The target is a BolA family transcriptional regulator from Alphaproteobacteria.

Target sequence: MCDGADIMVSIIKIDNKLRSAFHPDYLEVSDDSLAHKGHLNYKQGTVTHIKIKIKSSSFKDKTKISMHQLIYKTLAEEIKMGLHAISIEADE

Starting binder sequence: GNPVTLKEVIDFIKEIPEMYIEFIKEAKSKKEKREYLRRAKDAVENNVEQFMSEYLKEEDREELKEWLKSDDFKRLMRILEELAQ

Structure prediction before any mutation:
């Protein structure tokens, strides 16, 4: 018996991790892997490209780069598993 | 808001391949190491594109392009390439 959902990058897991880490007032996580789907052999499976729109008071007094650094750190496991293109719009 | 500084952008771009050093070291096969190297290059490229288009002013964009050709950046990427051999 194998729980495949725990070994794949998923939008729901990313959303949950960001909410737990930053307690945002606004969070939208989009799977942009389909924007690269112009190739006939694109396989559905794991998420590789995402867009994050996040607004959180935890970002108060942080630079835009510091916000990017915090998000990358939060998603390090997902990055190890295949996530590698993260487009970020972050504000306090 | 204020645009980010070139120094901040360069410092963050350096952190991306540095993160992949650990992934490559832990990988069990040459194929996995090469895949991490490819992802590191893609991650750098995607971040450069975002910062060029959304955050950096014109003169800083040109300076970032020159830094990406510099020995400092090339040396960092060579470390990843050697680890992925």
């Amino acid at each position: 018996m194998c729980d495949g959902a725990d070994i794949m990058v998923s939008i729901i897991k990313i959303d949950n991790k960001l909410r737990s880490a930053f307690h945002p007032d606004y969070l939208e996580v989009s799977d942009d892997s389909l924007a690269h789907k112009g190739h006939l052999n694109y396989k559905q499976g794991t998420v590789t490209h995402i867009k994050i729109k996040i607004k959180s008071s935890s970002f108060k007094d942080k630079t835009k780069i510091s916000m990017h650094q915090l998000i990358y750190k939060t998603l390090a496991e997902e990055i190890k598993m295949g996530l590698h293109a993260i487009s970020i719009e972050a504000d306090e | 808001g204020n645009p980010v500084t070139l120094k901040e952008v360069i410092d963050f771009i350096k952190e991306i391949p540095e993160m992949y050093i650990e992934f490559i070291k832990e990988a069990k096969s040459k194929k996995e190491k090469r895949e991490y190297l490819r992802r590191a290059k893609d991650a750098v490229e995607n971040n450069v594109e975002q910062f060029m288009s959304e955050y950096l002013k014109e003169e800083d964009r040109e300076e970032l392009k020159e830094w990406l050709k510099s020995d400092d950046f090339k040396r960092l990427m060579r470390i990843l390439e050697e680890l992925a051999q």

All structures and binding effects described here are computational predictions, and none has been measured.

The first variant carries R39I in helix 2 of the binder, and the modelled interface deteriorates sharply. R39 lies against G82 and H84 in a target loop. Isoleucine still reaches H84 but loses G82, and over in helix 1 the binder's Y20 comes away from the target's I79. A short side chain that branches close to the backbone probably cannot cover this loop as the long arginine does. The starting design remains the parent sequence.

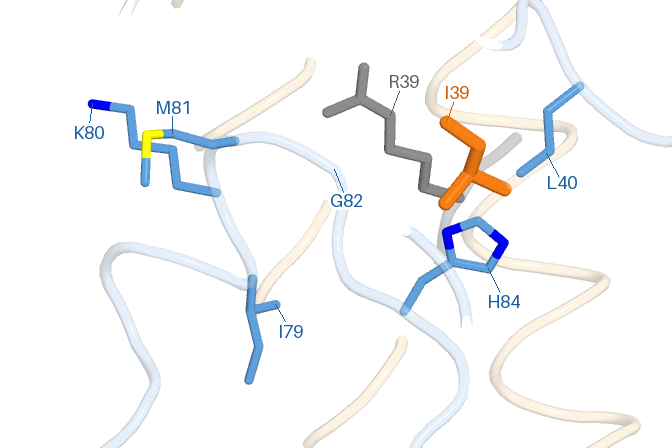
R39I beside target residues G82 and H84, with the old side chain in gray, the new one in orange and the target's residues in blue. These views use one predicted model apiece and draw its polar contacts as dashes; the discussion ignores those that don't recur across predictions.

With Y36M, one turn earlier in the same helix, the modelled interface deteriorates. The tyrosine rests against the target's K80 and hydrogen bonds to its backbone, whereas methionine only grazes that residue. Methionine has neither the hydroxyl nor the broad ring, and either loss could be responsible, so Y36 stays.

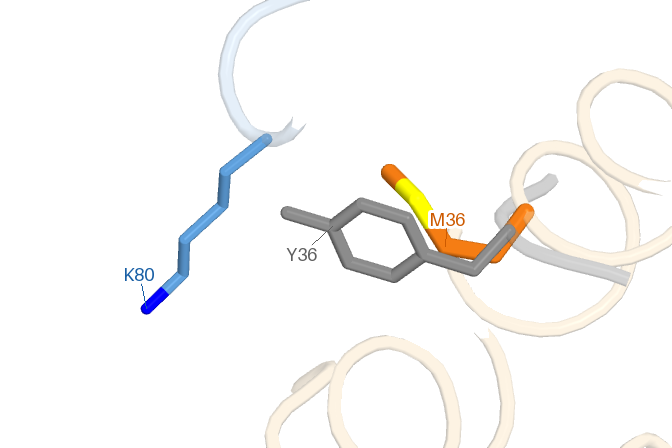
Y36M with the target's K80.

Swapping V4D in the binder's N-terminal loop leaves the modelled interface essentially unchanged. Valine sits against K64 and I65 at the start of a target helix, and aspartate finds no lasting partner, even with that lysine in the area. Elsewhere, the binder's E8 gains a hydrogen bond to the target's T63, and the binder's Y55 settles against I65. These gains may offset the loss, or the valine may simply contribute little. The swap is not carried forward.

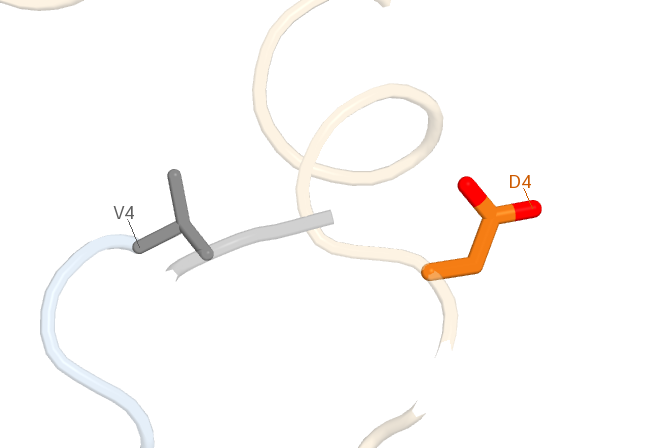
V4D, with the old binder laid onto the new pose and no target residue close enough to be drawn.

Next, E15A in helix 1 and Y55R in helix 2 go in together, and the modelled interface deteriorates. E15 lies along the target's Q69 and hydrogen bonds to it, which alanine cannot do. Y55 leans on the target's H68 and hydrogen bonds to the backbone of I88. Arginine gives up both interactions and brings its positive charge close to the target's K64, where repulsion is likely. Each swap has a plausible cost, but this variant cannot tell them apart, and both are dropped.

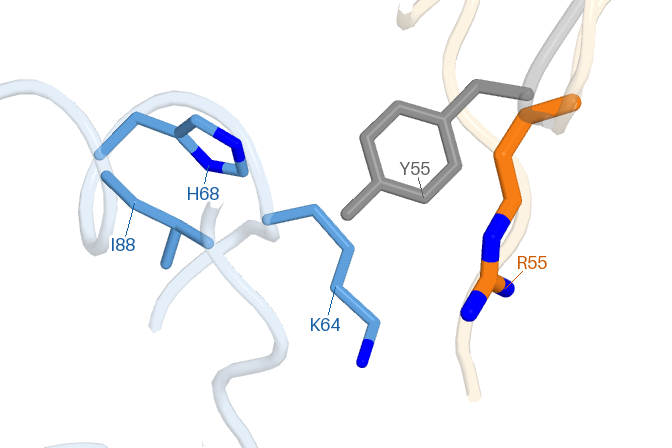
Y55R with target residues K64, H68 and I88.

The modelled interface holds steady with E26Q in helix 1. The glutamate forms a salt bridge with the target's K80, and glutamine, which has the same length but no charge, replaces it with a hydrogen bond. A polar partner for the lysine appears to serve about as well as a charged one. With nothing gained, the parent sequence keeps E26.

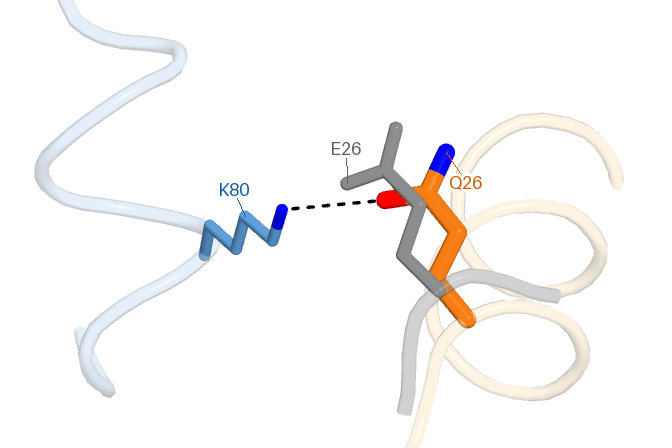
E26Q with the target's K80.

When D42N is made in helix 2, the modelled interface deteriorates. The aspartate only brushes the target's H84, and asparagine has no persistent contact with the target at all. The binder's F51 also loses touch with the target's H68, some distance away. Because the two side chains are nearly the same size, the negative charge may be what matters near H84, although so faint a contact is thin evidence. The swap is discarded.

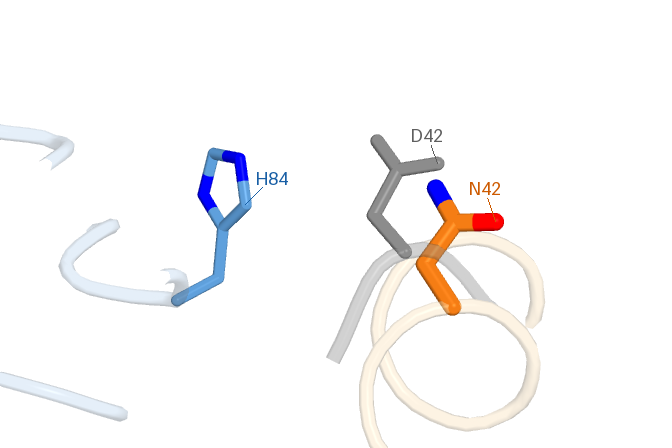
D42N with the target's H84.

At the same position, D42E improves the modelled interface. Glutamate keeps the carboxylate and carries it one methylene farther out, so it now lies against the target's H84 and hydrogen bonds to it. The binder's E8 also picks up a hydrogen bond to the target's T63. Taken together, aspartate, asparagine and glutamate suggest that this site favors an acidic group with enough reach to meet the histidine. This variant becomes the parent sequence.

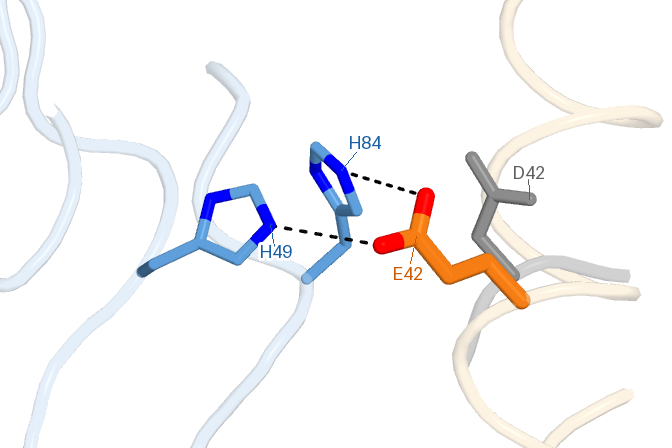
D42E with target residues H49 and H84.

One turn farther along helix 2 comes N46H, and the modelled interface improves. In the parent sequence, N46 makes only glancing contact with the target's H84 and A85. Histidine lies against A85 and I86 in the target strand that follows, and forms hydrogen bonds to the backbone of I86 and to S87. An imidazole offers a flat surface along with nitrogens that can donate or accept hydrogen bonds, which likely suits a strand with accessible polar groups. H46 joins E42 in the parent sequence.

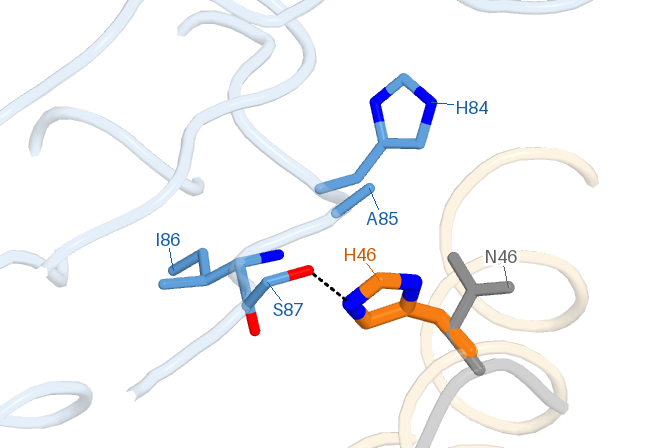
N46H with target residues H84, A85, I86 and S87.

E35N, near the beginning of helix 2, makes no appreciable difference to the modelled interface. Neither glutamate nor asparagine holds a contact with the target here. The binder's R39 does gain a hydrogen bond to the backbone of the target's I79, but that brings no overall benefit, and E35 is retained.

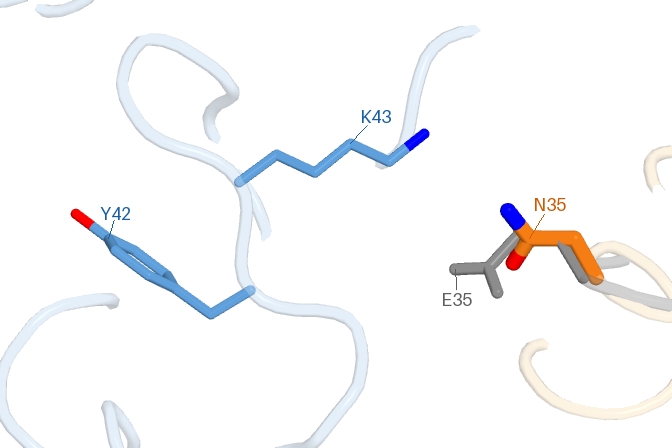
E35N with target residues Y42 and K43.

For E8L in helix 1, the modelled interface comes out about level with that of the parent sequence. E8 touches the target's T63 and I65 and hydrogen bonds to the threonine. Leucine stays against both residues without the hydrogen bond, which suggests that the bond is worth little. The glutamate stays.

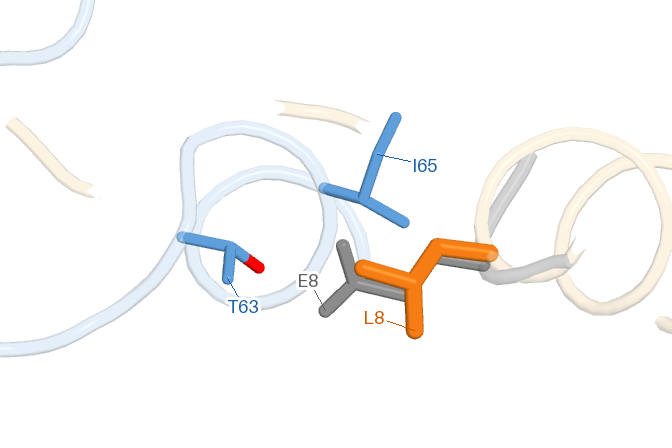
E8L with target residues T63 and I65.

The following variant pairs R39W with F51L, both in helix 2, and the modelled interface improves. Tryptophan keeps the arginine's contacts with the target's G82 and H84 and extends them to M81. Leucine at 51 stays against the target's I65 but gives up the contact that phenylalanine made with H68. The broad indole covering more of the target loop is an attractive explanation, and it would fit the poor result with the shorter isoleucine. However, neither swap is tested alone, and the leucine may also fit better beside I65, so the credit belongs to the pair. Both enter the parent sequence.

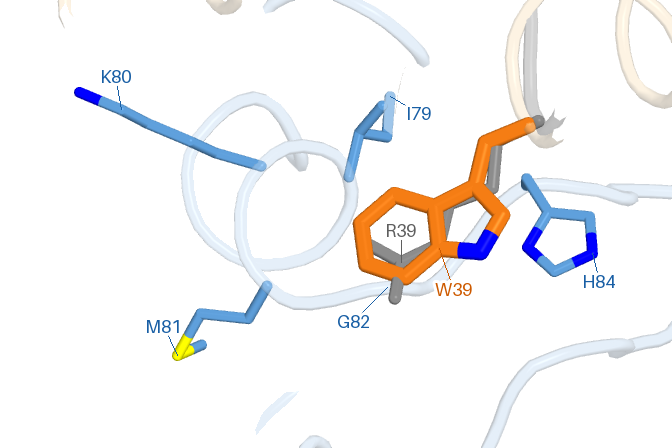
R39W with target residues I79, K80, M81, G82 and H84.

Combining E49N in helix 2 with D71E in helix 4 leaves the modelled interface much as it was. Neither position engages the target before or after the swap. At the binder's N-terminus, G1 loses its backbone hydrogen bond to the target's E92, and N2 loses its bond to the backbone of the target's D61. That this comes at no evident cost suggests the tail adds little. Neither swap is adopted.

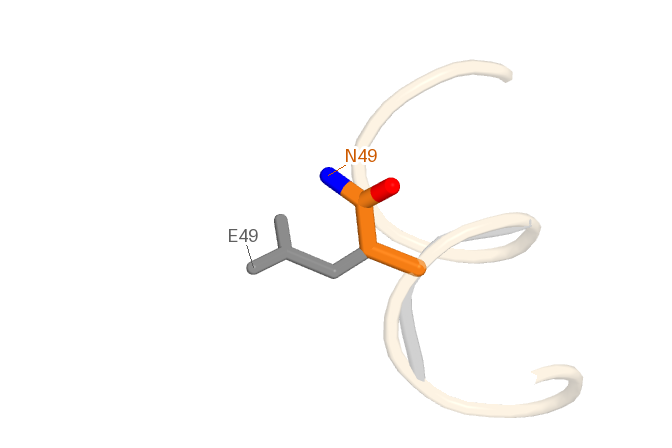
E49N, with no target residue close enough to be drawn.

Back in helix 1, the modelled interface deteriorates with F12L. The phenylalanine lies across I65, H68, Q69 and Y72, which span two turns of a target helix. Leucine keeps the first three but no longer reaches Y72. The binder's N47 gains a hydrogen bond to H68, while the G1 bond to E92, the V4 contact with K64 and the E8 bond to T63 all disappear. The aromatic ring probably fills this site and meets Y72 in a way that a smaller aliphatic group cannot, and F12 is kept.

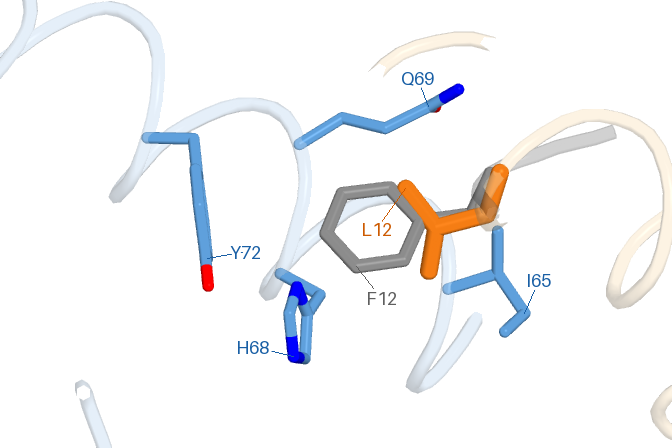
F12L with target residues I65, H68, Q69 and Y72.

E62K reverses a charge in helix 3, and the modelled interface is unmoved. Neither side chain makes a lasting contact with the target, so the sign of the charge presumably matters little here. The parent sequence is unchanged.

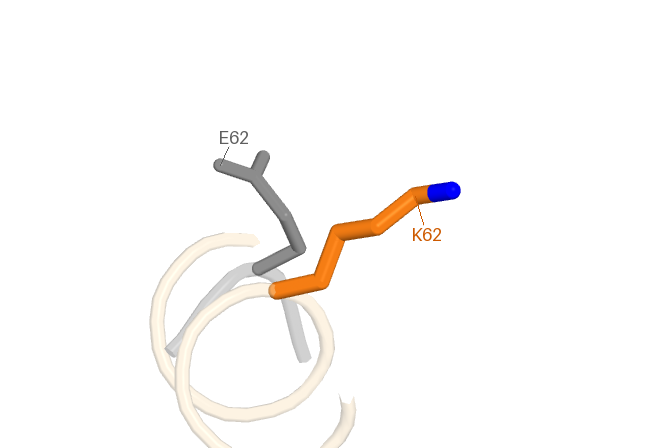
E62K, with no target residue close enough to be drawn.

F12I is then combined with L51F, which restores the starting residue at 51, and the modelled interface deteriorates markedly. Isoleucine at 12 touches the target's I65 and H68 but has lost both Q69 and Y72. Phenylalanine at 51 gives up the leucine's contact with I65 and only skims H68. The binder's G1 and N2 also let go of the target's E92, D61 and T63. The result agrees with a need for a large ring at 12, but both swaps thin the contacts with the same target helix, so the damage cannot be assigned to either alone. The parent sequence keeps F12 and L51.

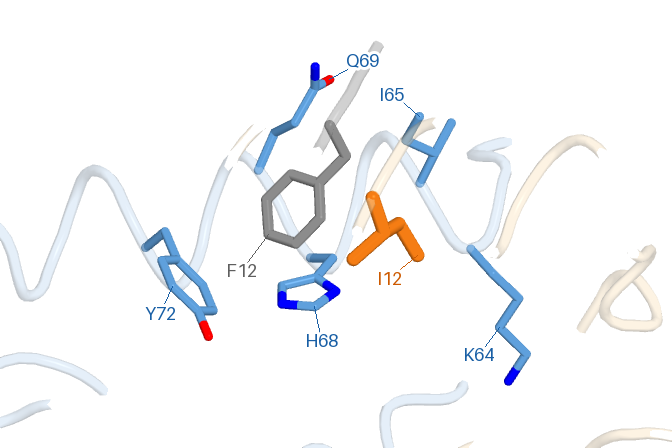
F12I with target residues K64, I65, H68, Q69 and Y72.

With E8R in helix 1, the modelled interface stays about the same. Arginine lies against the target's T63 and I65 as glutamate does, but without the hydrogen bond to T63, and the binder's G1 loses its bond to the target's E92. This site appears indifferent to charge, and the swap is not kept.

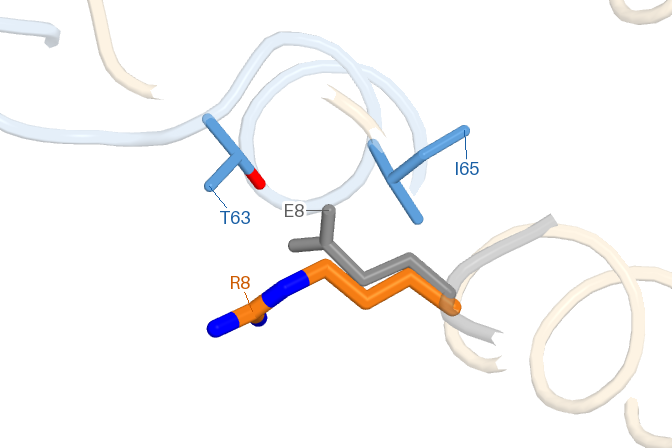
E8R with target residues T63 and I65.

Trimming the same side chain with E8A also has no real effect on the modelled interface. Alanine still touches the target's I65 but loses T63 altogether, and the binder's G1 and N2 drop their hydrogen bonds to the target's E92 and D61. Since glutamate, leucine, arginine and alanine all fare alike, position 8 seems to contribute little despite touching the target. E8 remains.

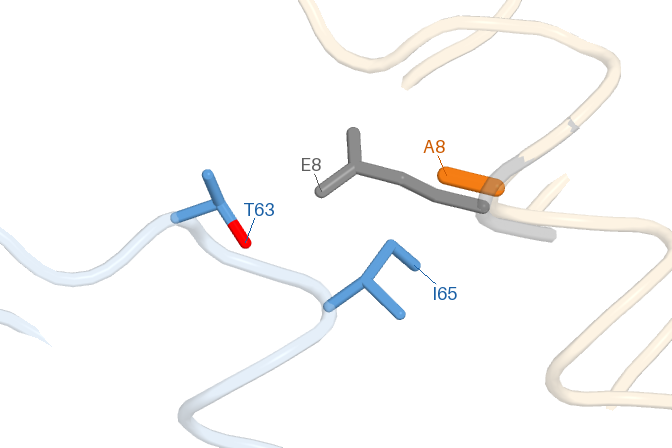
E8A with target residues T63 and I65.

The best design overall carries R39W, D42E, N46H and F51L, all in helix 2. Its modelled interface is greatly improved over that of the starting design and is predicted with confidence.

Final binder sequence: GNPVTLKEVIDFIKEIPEMYIEFIKEAKSKKEKREYLRWAKEAVEHNVEQLMSEYLKEEDREELKEWLKSDDFKRLMRILEELAQ

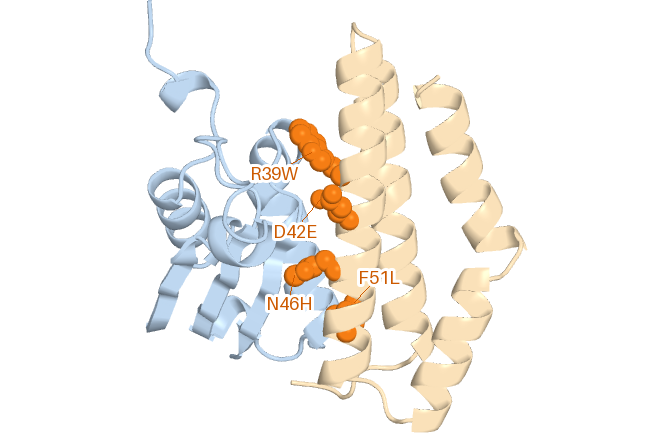
The whole final complex, with the target in pale blue, the binder in pale orange and the side chains that differ from the start as orange spheres.

The predictions favor a binder that covers two neighboring patches of this target. On the target helix running through I65, H68, Q69 and Y72, they favor an aromatic ring at binder position 12 that reaches all four. Leucine at 51, against I65, is supported only in combination with other swaps, and E15 and Y55 are likewise tested only as a pair. Along the target loop and strand from K80 to S87, they favor tyrosine at 36 to bond with the K80 backbone, a long or broad side chain at 39 to cover G82 and H84, an acid long enough to meet H84 at 42, and histidine at 46 to bond with I86 and S87.

The predictions argue against smaller aliphatic side chains at 12 and 39, methionine at 36, a short neutral amide at 42 and, less certainly, a positive charge at 55 near the target's K64. They leave latitude at binder positions 4 and 8, accept glutamine as well as glutamate at 26, and show no preference among the residues tried at 35, 49, 62 and 71, which make no lasting contact with the target.